Engineer: The surface this nanobody covers on the bacterial XisI protein is a helix near the start of the chain, together with the end of a later helix and the loop that follows it.

The target sequence is: MDKLESYRCCIQTLLEKYAQSKFLNNEAENQLFFDPIRNHYQLMRVGWKDLERIYYTVLHFDIKDGKIWLQHNATDVDVGQELMEMGVAQEDIVLGLHPAYKRPYTGYGIA

The starting binder is: QVQLVESGGGLVQPRGSLRLSCAASGFTSNIGLMSWYRQAPGKEREMVSTISRRGSLINYSDSVKGRFTISRDNAKNTVYLHMNSLKPEDTAVYYCNALSIYENPWGQGTQVTVSS

Here is the predicted structure of the unmutated complex.
């Protein structure tokens, strides 16, 4: 069996952790969007702080051709290192949030 | 010769408890994520719980939150699932999975039957 189902578990486990963040005053909520058929996985924050709209993607992962693509990261954490701790091979992590010419210099996969 | 061996399944009454174990052997690299899945007759296999190597990342399916607890003992390369407040809906074959850089095996499964 290939690693696809386990990689899905890694992504979901990571996103569930970040979805547990607390919000003071109930200003926003974390929303998880898992599409395991098409392999799109996203955490969003949605709400209001006074008159300011809170509406943005916190983390977005895809799985493409057996590799985990980090498409967006609004955290200050290197989530690739967390994936590697879970057993994801470093070459199977692609920093999609960088253009292709920068990826060879990241130490992660280049797709 | 990578192997996962589940044990601890059986027949139990509703509201009862069971402890499942899964011992890993033969891995050539550190084991990262360890997971429990289950499959009831006629249903797709579903994730039950996951735990990272250091135990810092743990996930539970909504159907088992508050009733099941996952833990691991890295010295024994063993993951556990403590199952409390069991319901007939928990009846399934429970499978262990482990992910490392080189290996991603499944166990053969252990039957848990909760009588109605």
């Amino acid at each position: 069996m290939d690693k696809l189902e386990s990689y899905r578990c890694c992504i979901q486990t990571l996103l569930e952790k970040y979805a547990q963040s607390k919000f003071l005053n109930n200003e926003a909520e974390n929303q998880l969007f898992f599409d395991p058929i098409r392999n799109h996985y996203q955490l969003m924050r949605v709400g209001w702080k006074d008159l300011e709209r809170i509406y943005y993607t916190v983390l977005h992962f895809d799985i493409k051709d057996g590799k985990i693509w980090l498409q967006h990261n609004a955290t200050d954490v290197d989530v690739g290192q967390e994936l590697m701790e879970m057993g994801v091979a470093q070459e199977d992590i692609v920093l999609g949030l960088h253009p292709a010419y920068k990826r060879p210099y990241t130490g992660y996969g280049i797709a | 010769q990578v192997q996962l061996v589940e044990s601890g399944g059986g027949l139990v009454q509703p509201r009862g408890s069971l402890r499942l174990s899964c011992a890993a052997s033969g891995f050539t690299s550190n084991i990262g994520l360890m997971s429990w899945y289950r499959q009831a007759p006629g249903k797709e296999r579903e994730m039950v719980s996951t735990i990272s190597r250091r135990g810092s990342l743990i996930n539970y399916s909504d159907s088992v939150k508050g009733r099941f607890t996952i833990s691991r003992d890295n010295a024994k390369n063993t993951v556990y699932l403590h199952m409390n407040s069991l319901k007939p809906e928990d009846t399934a074959v429970y499978y262990c999975n482990a992910l490392s850089i080189y290996e991603n095996p499944w166990g053969q499964g252990t039957q848990v039957t909760v009588s109605s």

Numbering runs sequentially along each chain, with no antibody scheme. How do the two meet?

Analyst: All structures and binding outcomes here are computed, and none is measured. The binder's CDR1 lies against target C9, C10 and M86. CDR2 reaches from C9 to K17 and across to E85, while CDR3 covers K3, S6, Y7, G87 and A89. Each variant is made from, and compared with, the best design so far, the incumbent.

Engineer: Is the binder improved by L33→G in CDR1?

Analyst: It appears not; predicted binding worsens sharply. L33 packs against target C9, C10 and M86, and its backbone hydrogen-bonds to that of M86. With glycine, no reliable pose emerges. Removing the side chain probably leaves a hollow and loosens that backbone.

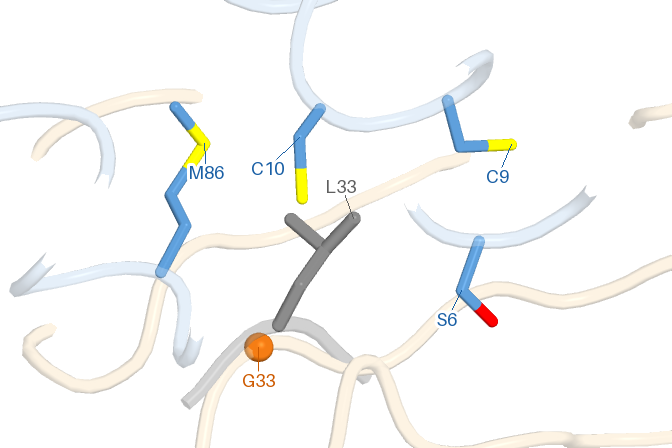
L33→G, overlaid on the earlier pose near target C9, C10 and M86, with the old side chain gray, the new orange and target residues blue. Only one of the repeated predictions is pictured each time, with dashes for its possible hydrogen bonds; some don't hold up in repeat predictions, and the text doesn't count them.

Engineer: Is binding preserved with S52→D and L57→D together in CDR2?

Analyst: No, it's predicted to fall steeply. S52 grazes target M86 and L57 rests on K17 and M86, but the variant has no dependable placement. Carboxylates may be costly beside a greasy methionine, though neither swap can be blamed individually.

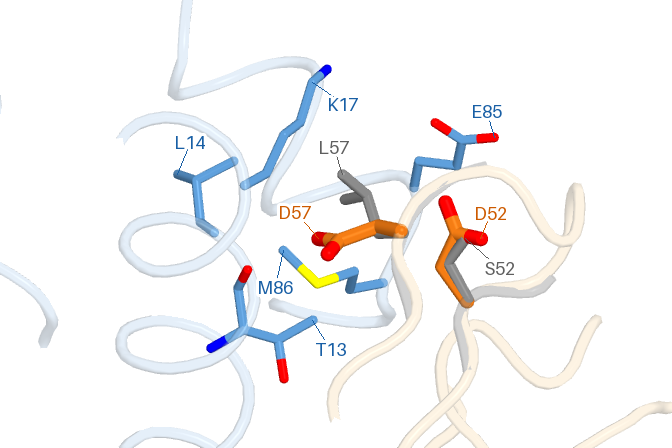
S52→D and L57→D, overlaid on the earlier pose near target K17, E85 and M86.

Engineer: What does G32→H in CDR1 do to binding?

Analyst: Decline, and the predicted drop is large. G32 only brushes target E85, M86 and G87, yet histidine leaves the pose uncertain. There may be no room for a ring there.

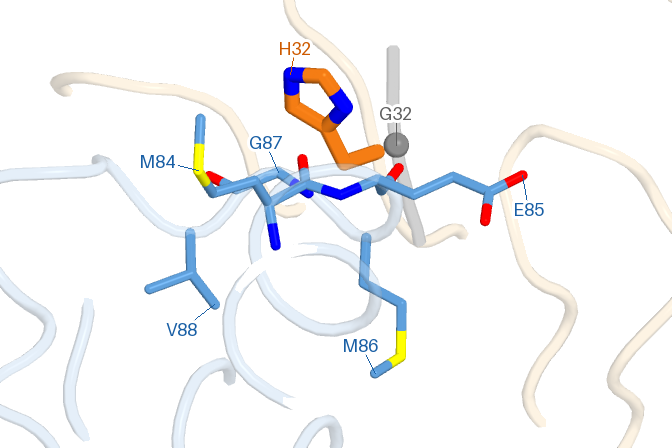
G32→H, overlaid on the earlier pose near target E85, M86 and G87.

Engineer: Does G32→F make the binder stickier?

Analyst: No, far less sticky in the prediction, again without a trustworthy pose. Polar and nonpolar rings fare alike, suggesting that glycine's small size or backbone freedom matters beside target E85 to G87.

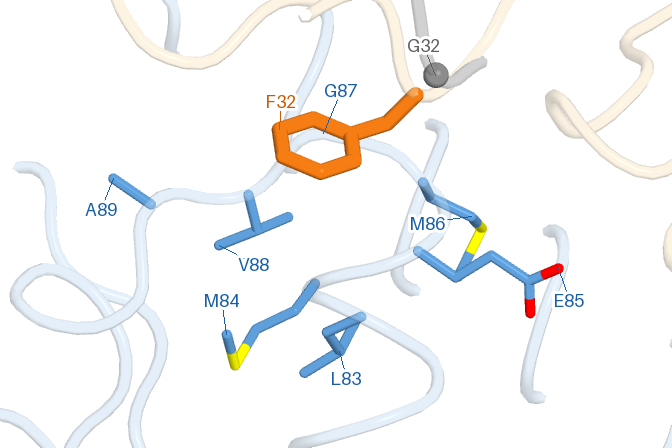
G32→F, overlaid on the earlier pose near target E85, M86, G87 and V88.

Engineer: Does L99→F in CDR3 improve it?

Analyst: It appears not; modelled binding is much worse. L99 nestles among target K3, S6, Y7 and G87, whereas phenylalanine yields no settled complex. Both are hydrophobic, so the rigid ring may be the wrong shape.

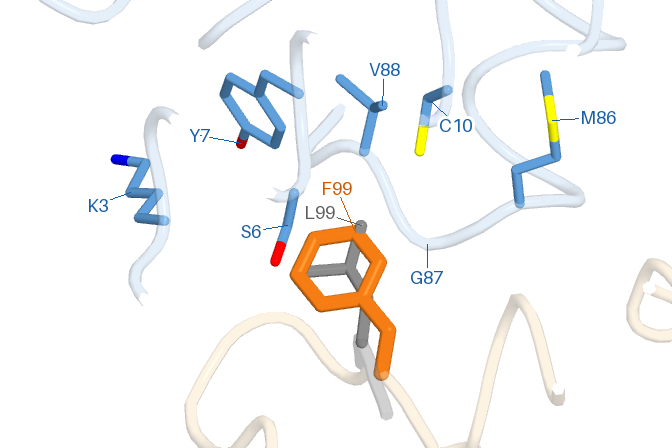
L99→F beside target K3, S6, Y7 and G87.

Engineer: Does binding survive Y102→E in CDR3?

Analyst: It's preserved and improved in the prediction, and this variant becomes the incumbent. Tyrosine and glutamate both just skim target K3, so the contacts don't explain the gain. Attraction to the lysine's positive charge is plausible, but no salt bridge appears.

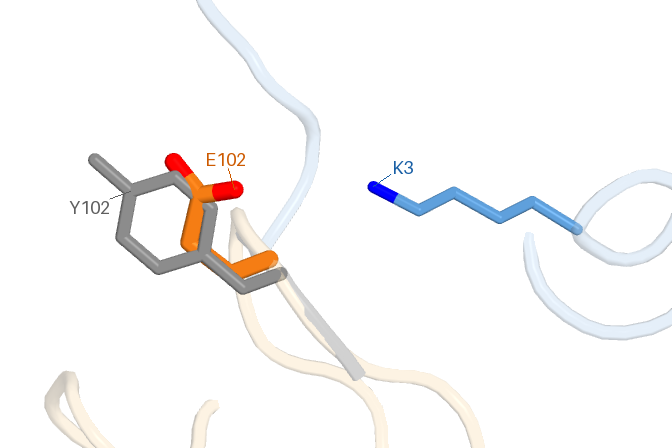
Y102→E beside target K3.

Engineer: What's the verdict on N97→I, at the base of CDR3?

Analyst: Decline, a large one as computed. N97 hydrogen-bonds to target S6, which isoleucine's side chain cannot do; it leans on target M1 instead. Binder N59 and N104 gain hydrogen bonds to the backbones of target T13 and M1. But binder L33 leaves C9, Y37 leaves E5, and T50 loses its bond to T13, suggesting a poorer seat along the helix.

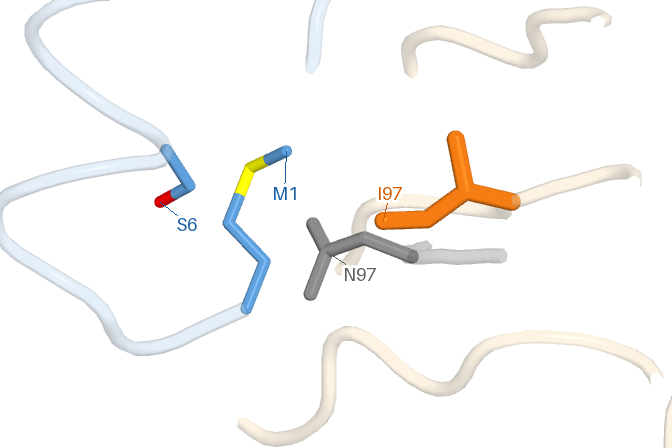
N97→I beside target M1 and S6.

Engineer: Is it stickier with N104→E in CDR3?

Analyst: No, it's predicted to be far less sticky. N104 lies against target K3 and hydrogen-bonds to S6, while glutamate gives no convincing pose. It is longer and cannot donate a side-chain hydrogen bond, which may outweigh any attraction to K3.

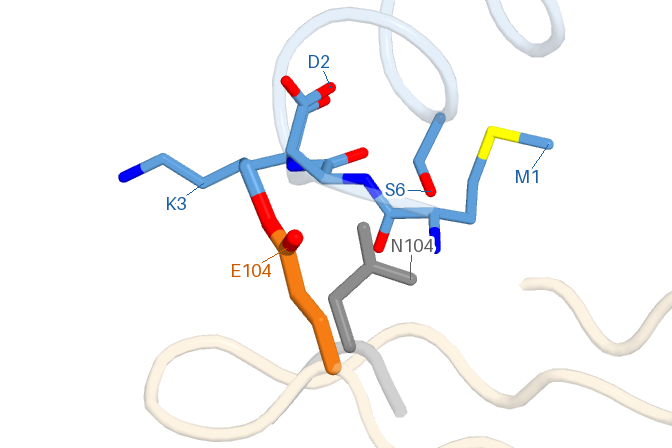
N104→E beside target D2, K3 and S6.

Engineer: Is the binder improved by L99→N with S100→Y in CDR3?

Analyst: It appears not; computed binding worsens greatly and the binder docks differently. N99 abandons leucine's niche and hydrogen-bonds to the backbone of target T106. S100 lightly meets target K3 and G87, but Y100 makes no lasting contact. Lost hydrophobic packing, added bulk or both could be responsible.

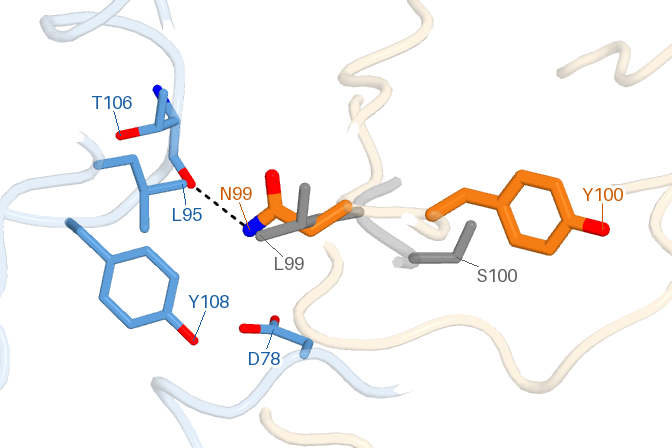
L99→N and S100→Y, with target D78, L95, T106 and Y108.

Engineer: Is binding preserved with S100→N alone?

Analyst: Yes, essentially preserved in the model, and the incumbent stays. Asparagine keeps the same glancing contact with target K3 and G87, and binder W106 picks up target M1. This position seems to tolerate either small polar residue.

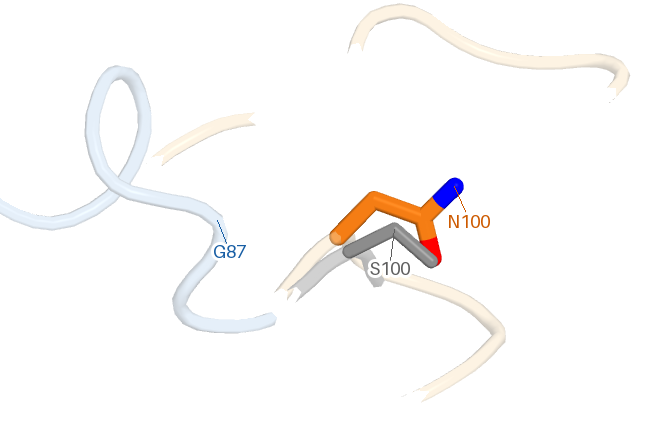
S100→N beside target G87.

Engineer: A verdict on S56→N in CDR2 with N104→T in CDR3?

Analyst: Decline, predicted to be severe. S56 hardly reaches target K17, N104 engages K3 and S6, and the variant cannot be placed with confidence. Threonine may be too short to bond to S6, but the swaps aren't separated.

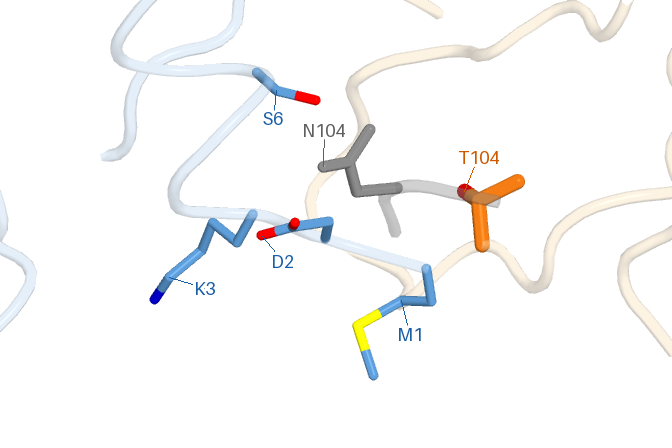
N104→T beside target M1, D2, K3 and S6.

Engineer: Do L99→N and N104→S make it stickier?

Analyst: No, less sticky by prediction. N99 only grazes target S6, C10 and M86. S104 trades K3 and S6 for packing and a backbone hydrogen bond with target M1. Binder Y37 moves from E5 to M1, which W106 also touches, while N97 loses its bond to S6 and I101 its bond to K3. Contacts with the chain's tip seem a poor substitute for a grip on the helix.

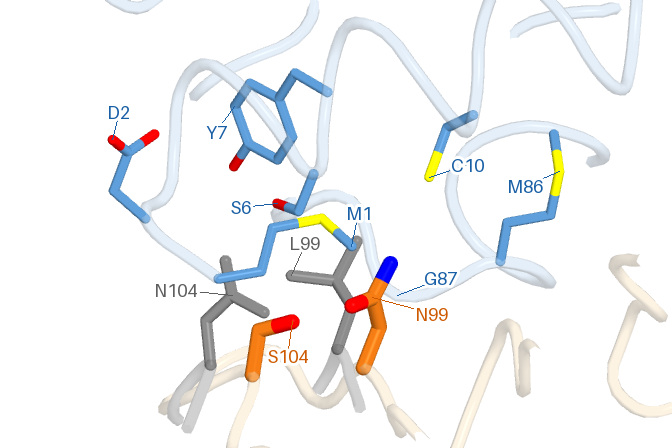
L99→N and N104→S beside target M1, S6, C10 and M86.

Engineer: Is it improved by N30→D in CDR1 with I101→P in CDR3?

Analyst: It appears so; predicted binding improves, and both swaps join Y102→E in the incumbent. Position 30 has no stable target contact either way. P101 keeps isoleucine's backbone hydrogen bond to target K3 and its packing on A89, and adds G87. Proline may stiffen the loop in a useful shape, but the credit belongs to the pair.

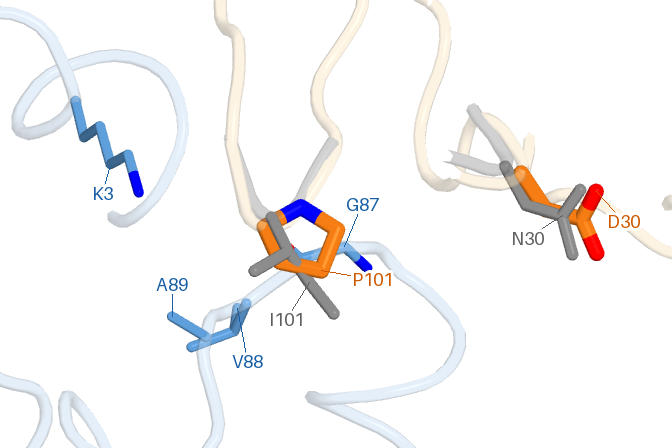
N30→D and I101→P, with target K3, G87 and A89.

Engineer: Does N104→Y preserve binding?

Analyst: No, it's reduced in the prediction. Tyrosine lies against target D2 and K3 but gives up asparagine's hydrogen bond to S6, and binder P101 loses its backbone bond to K3. The ring's extra surface apparently doesn't repay those losses.

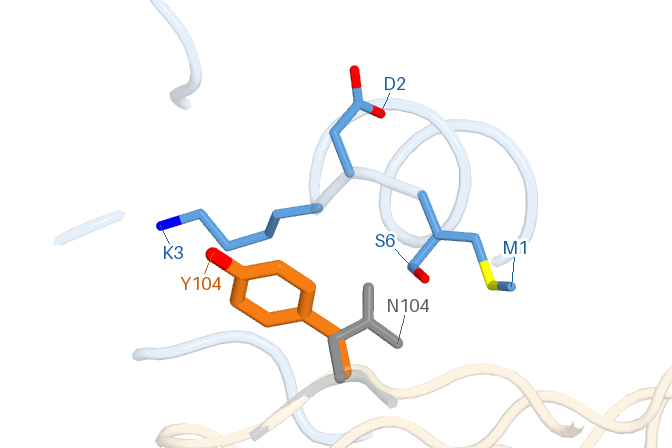
N104→Y beside target D2, K3 and S6.

Engineer: What effect does R53→S in CDR2 have?

Analyst: None to speak of, as modelled, so it isn't kept. Arginine scarcely contacts target E85, whereas serine hydrogen-bonds to its backbone. Binder R54 also recovers a salt bridge to E85, present at the start but absent in the incumbent. Added polar contacts evidently don't guarantee a gain.

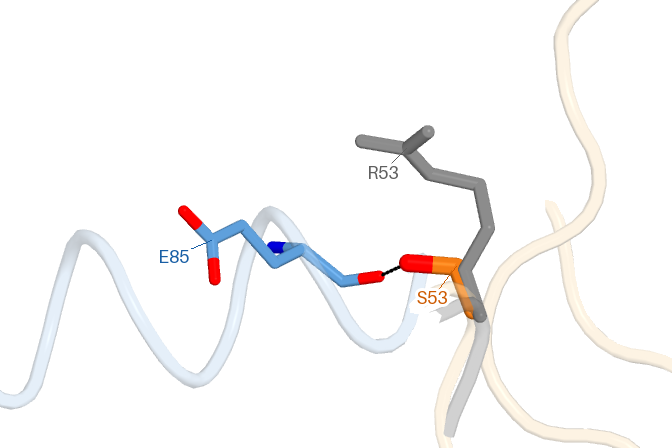
R53→S beside target E85.

Engineer: Does L57→M in CDR2 make it stickier?

Analyst: Yes, predicted to be stickier, and it becomes the incumbent. Methionine keeps leucine's contacts with target K17 and M86 and also reaches L14. Binder R54 regains its salt bridge to E85, while W106 comes off E5. The longer, flexible side chain probably fills the hydrophobic space between the helices better.

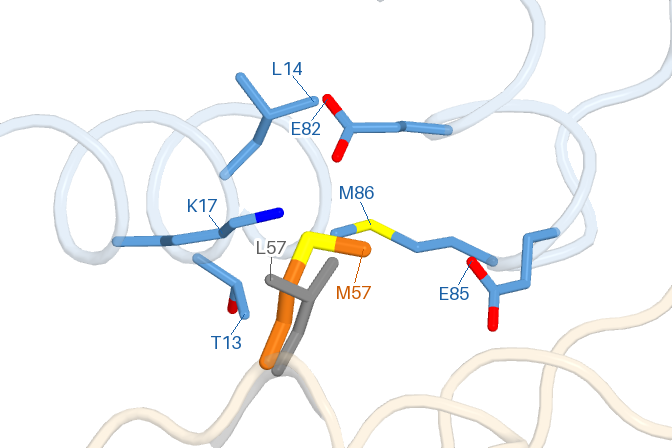
L57→M beside target L14, K17, E85 and M86.

Engineer: Is the binder improved by L33→V?

Analyst: It appears not; predicted binding hardly changes, and leucine stays. Valine keeps the packing and backbone bond with target M86 but lets go of C9 and C10. Binder T50 loses its bond to T13, and W106 returns to E5. Given the glycine result, holding M86 looks like this position's main job.

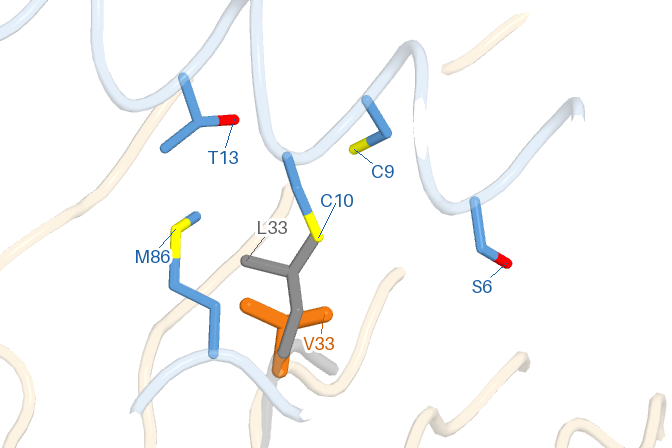
L33→V beside target C9, C10, T13 and M86.

Engineer: Is binding preserved with G32→Q in CDR1 and R54→E in CDR2?

Analyst: No, it's heavily reduced in the model, with no credible pose. Glutamine adds bulk where glycine skims target E85 to G87, and glutamate replaces R54's salt bridge partner for E85 with a like charge. Crowding, repulsion or both could explain it.

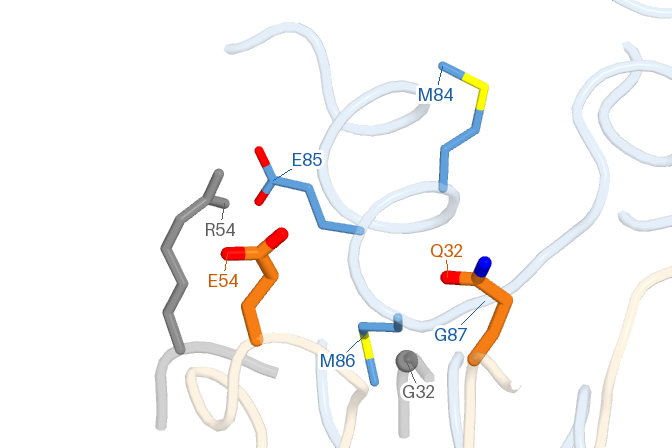
G32→Q and R54→E beside target E85, M86 and G87.

Engineer: And a verdict on L33→F?

Analyst: Decline, according to the prediction. Phenylalanine keeps leucine's contacts with target C9, C10 and M86 and adds T13, while binder T50 loses its bond to T13. Valine loses that bond without a net penalty, so crowding by the ring is the likelier cause.

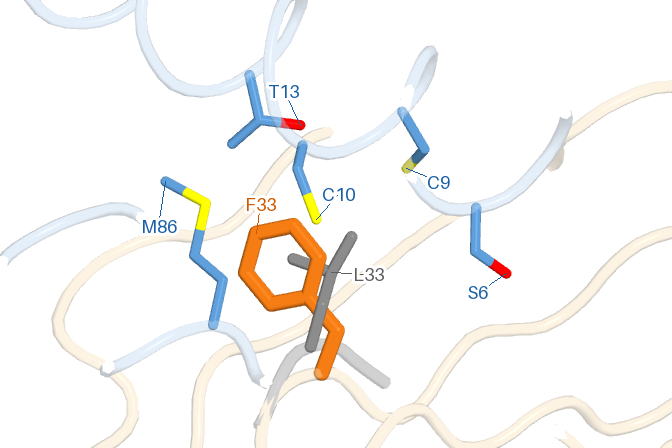
L33→F beside target C9, C10, T13 and M86.

Engineer: Which design comes out best overall?

Analyst: The one carrying N30→D, L57→M, I101→P and Y102→E. Its predicted binding is far better than the starting binder's, and its interface is modelled with confidence.

Its sequence is: QVQLVESGGGLVQPRGSLRLSCAASGFTSDIGLMSWYRQAPGKEREMVSTISRRGSMINYSDSVKGRFTISRDNAKNTVYLHMNSLKPEDTAVYYCNALSPEENPWGQGTQVTVSS

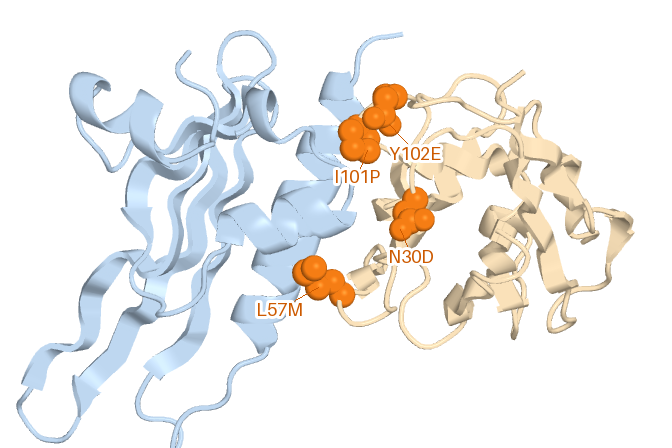
The whole final complex, with the target pale blue, the binder pale orange and side chains that differ from the start as orange spheres.

Engineer: So what does this target want from a binder?

Analyst: The predictions favor nonpolar, non-aromatic side chains at the core: leucine or valine at binder 33 against target M86, methionine at 57 reaching L14, and leucine at 99 beside Y7 and G87. They favor glycine at 32 and asparagines at 97 and 104, both bonding to target S6.

Around that core, binder Y37, M47, T50 and N59 line the first helix, R54 pairs with target E85, and P101 holds K3 and the G87 to A89 loop. Glutamate is favored at 102, while 53 and 100 tolerate the small polar swaps tried.

The predictions argue against rings at 32, 33, 99 and 104, stripping the side chain from 33, and trading the bonds to S6 for contacts with the target's first residues. Acids at 52, 54 and 57 also look risky, although each appears only in a paired swap.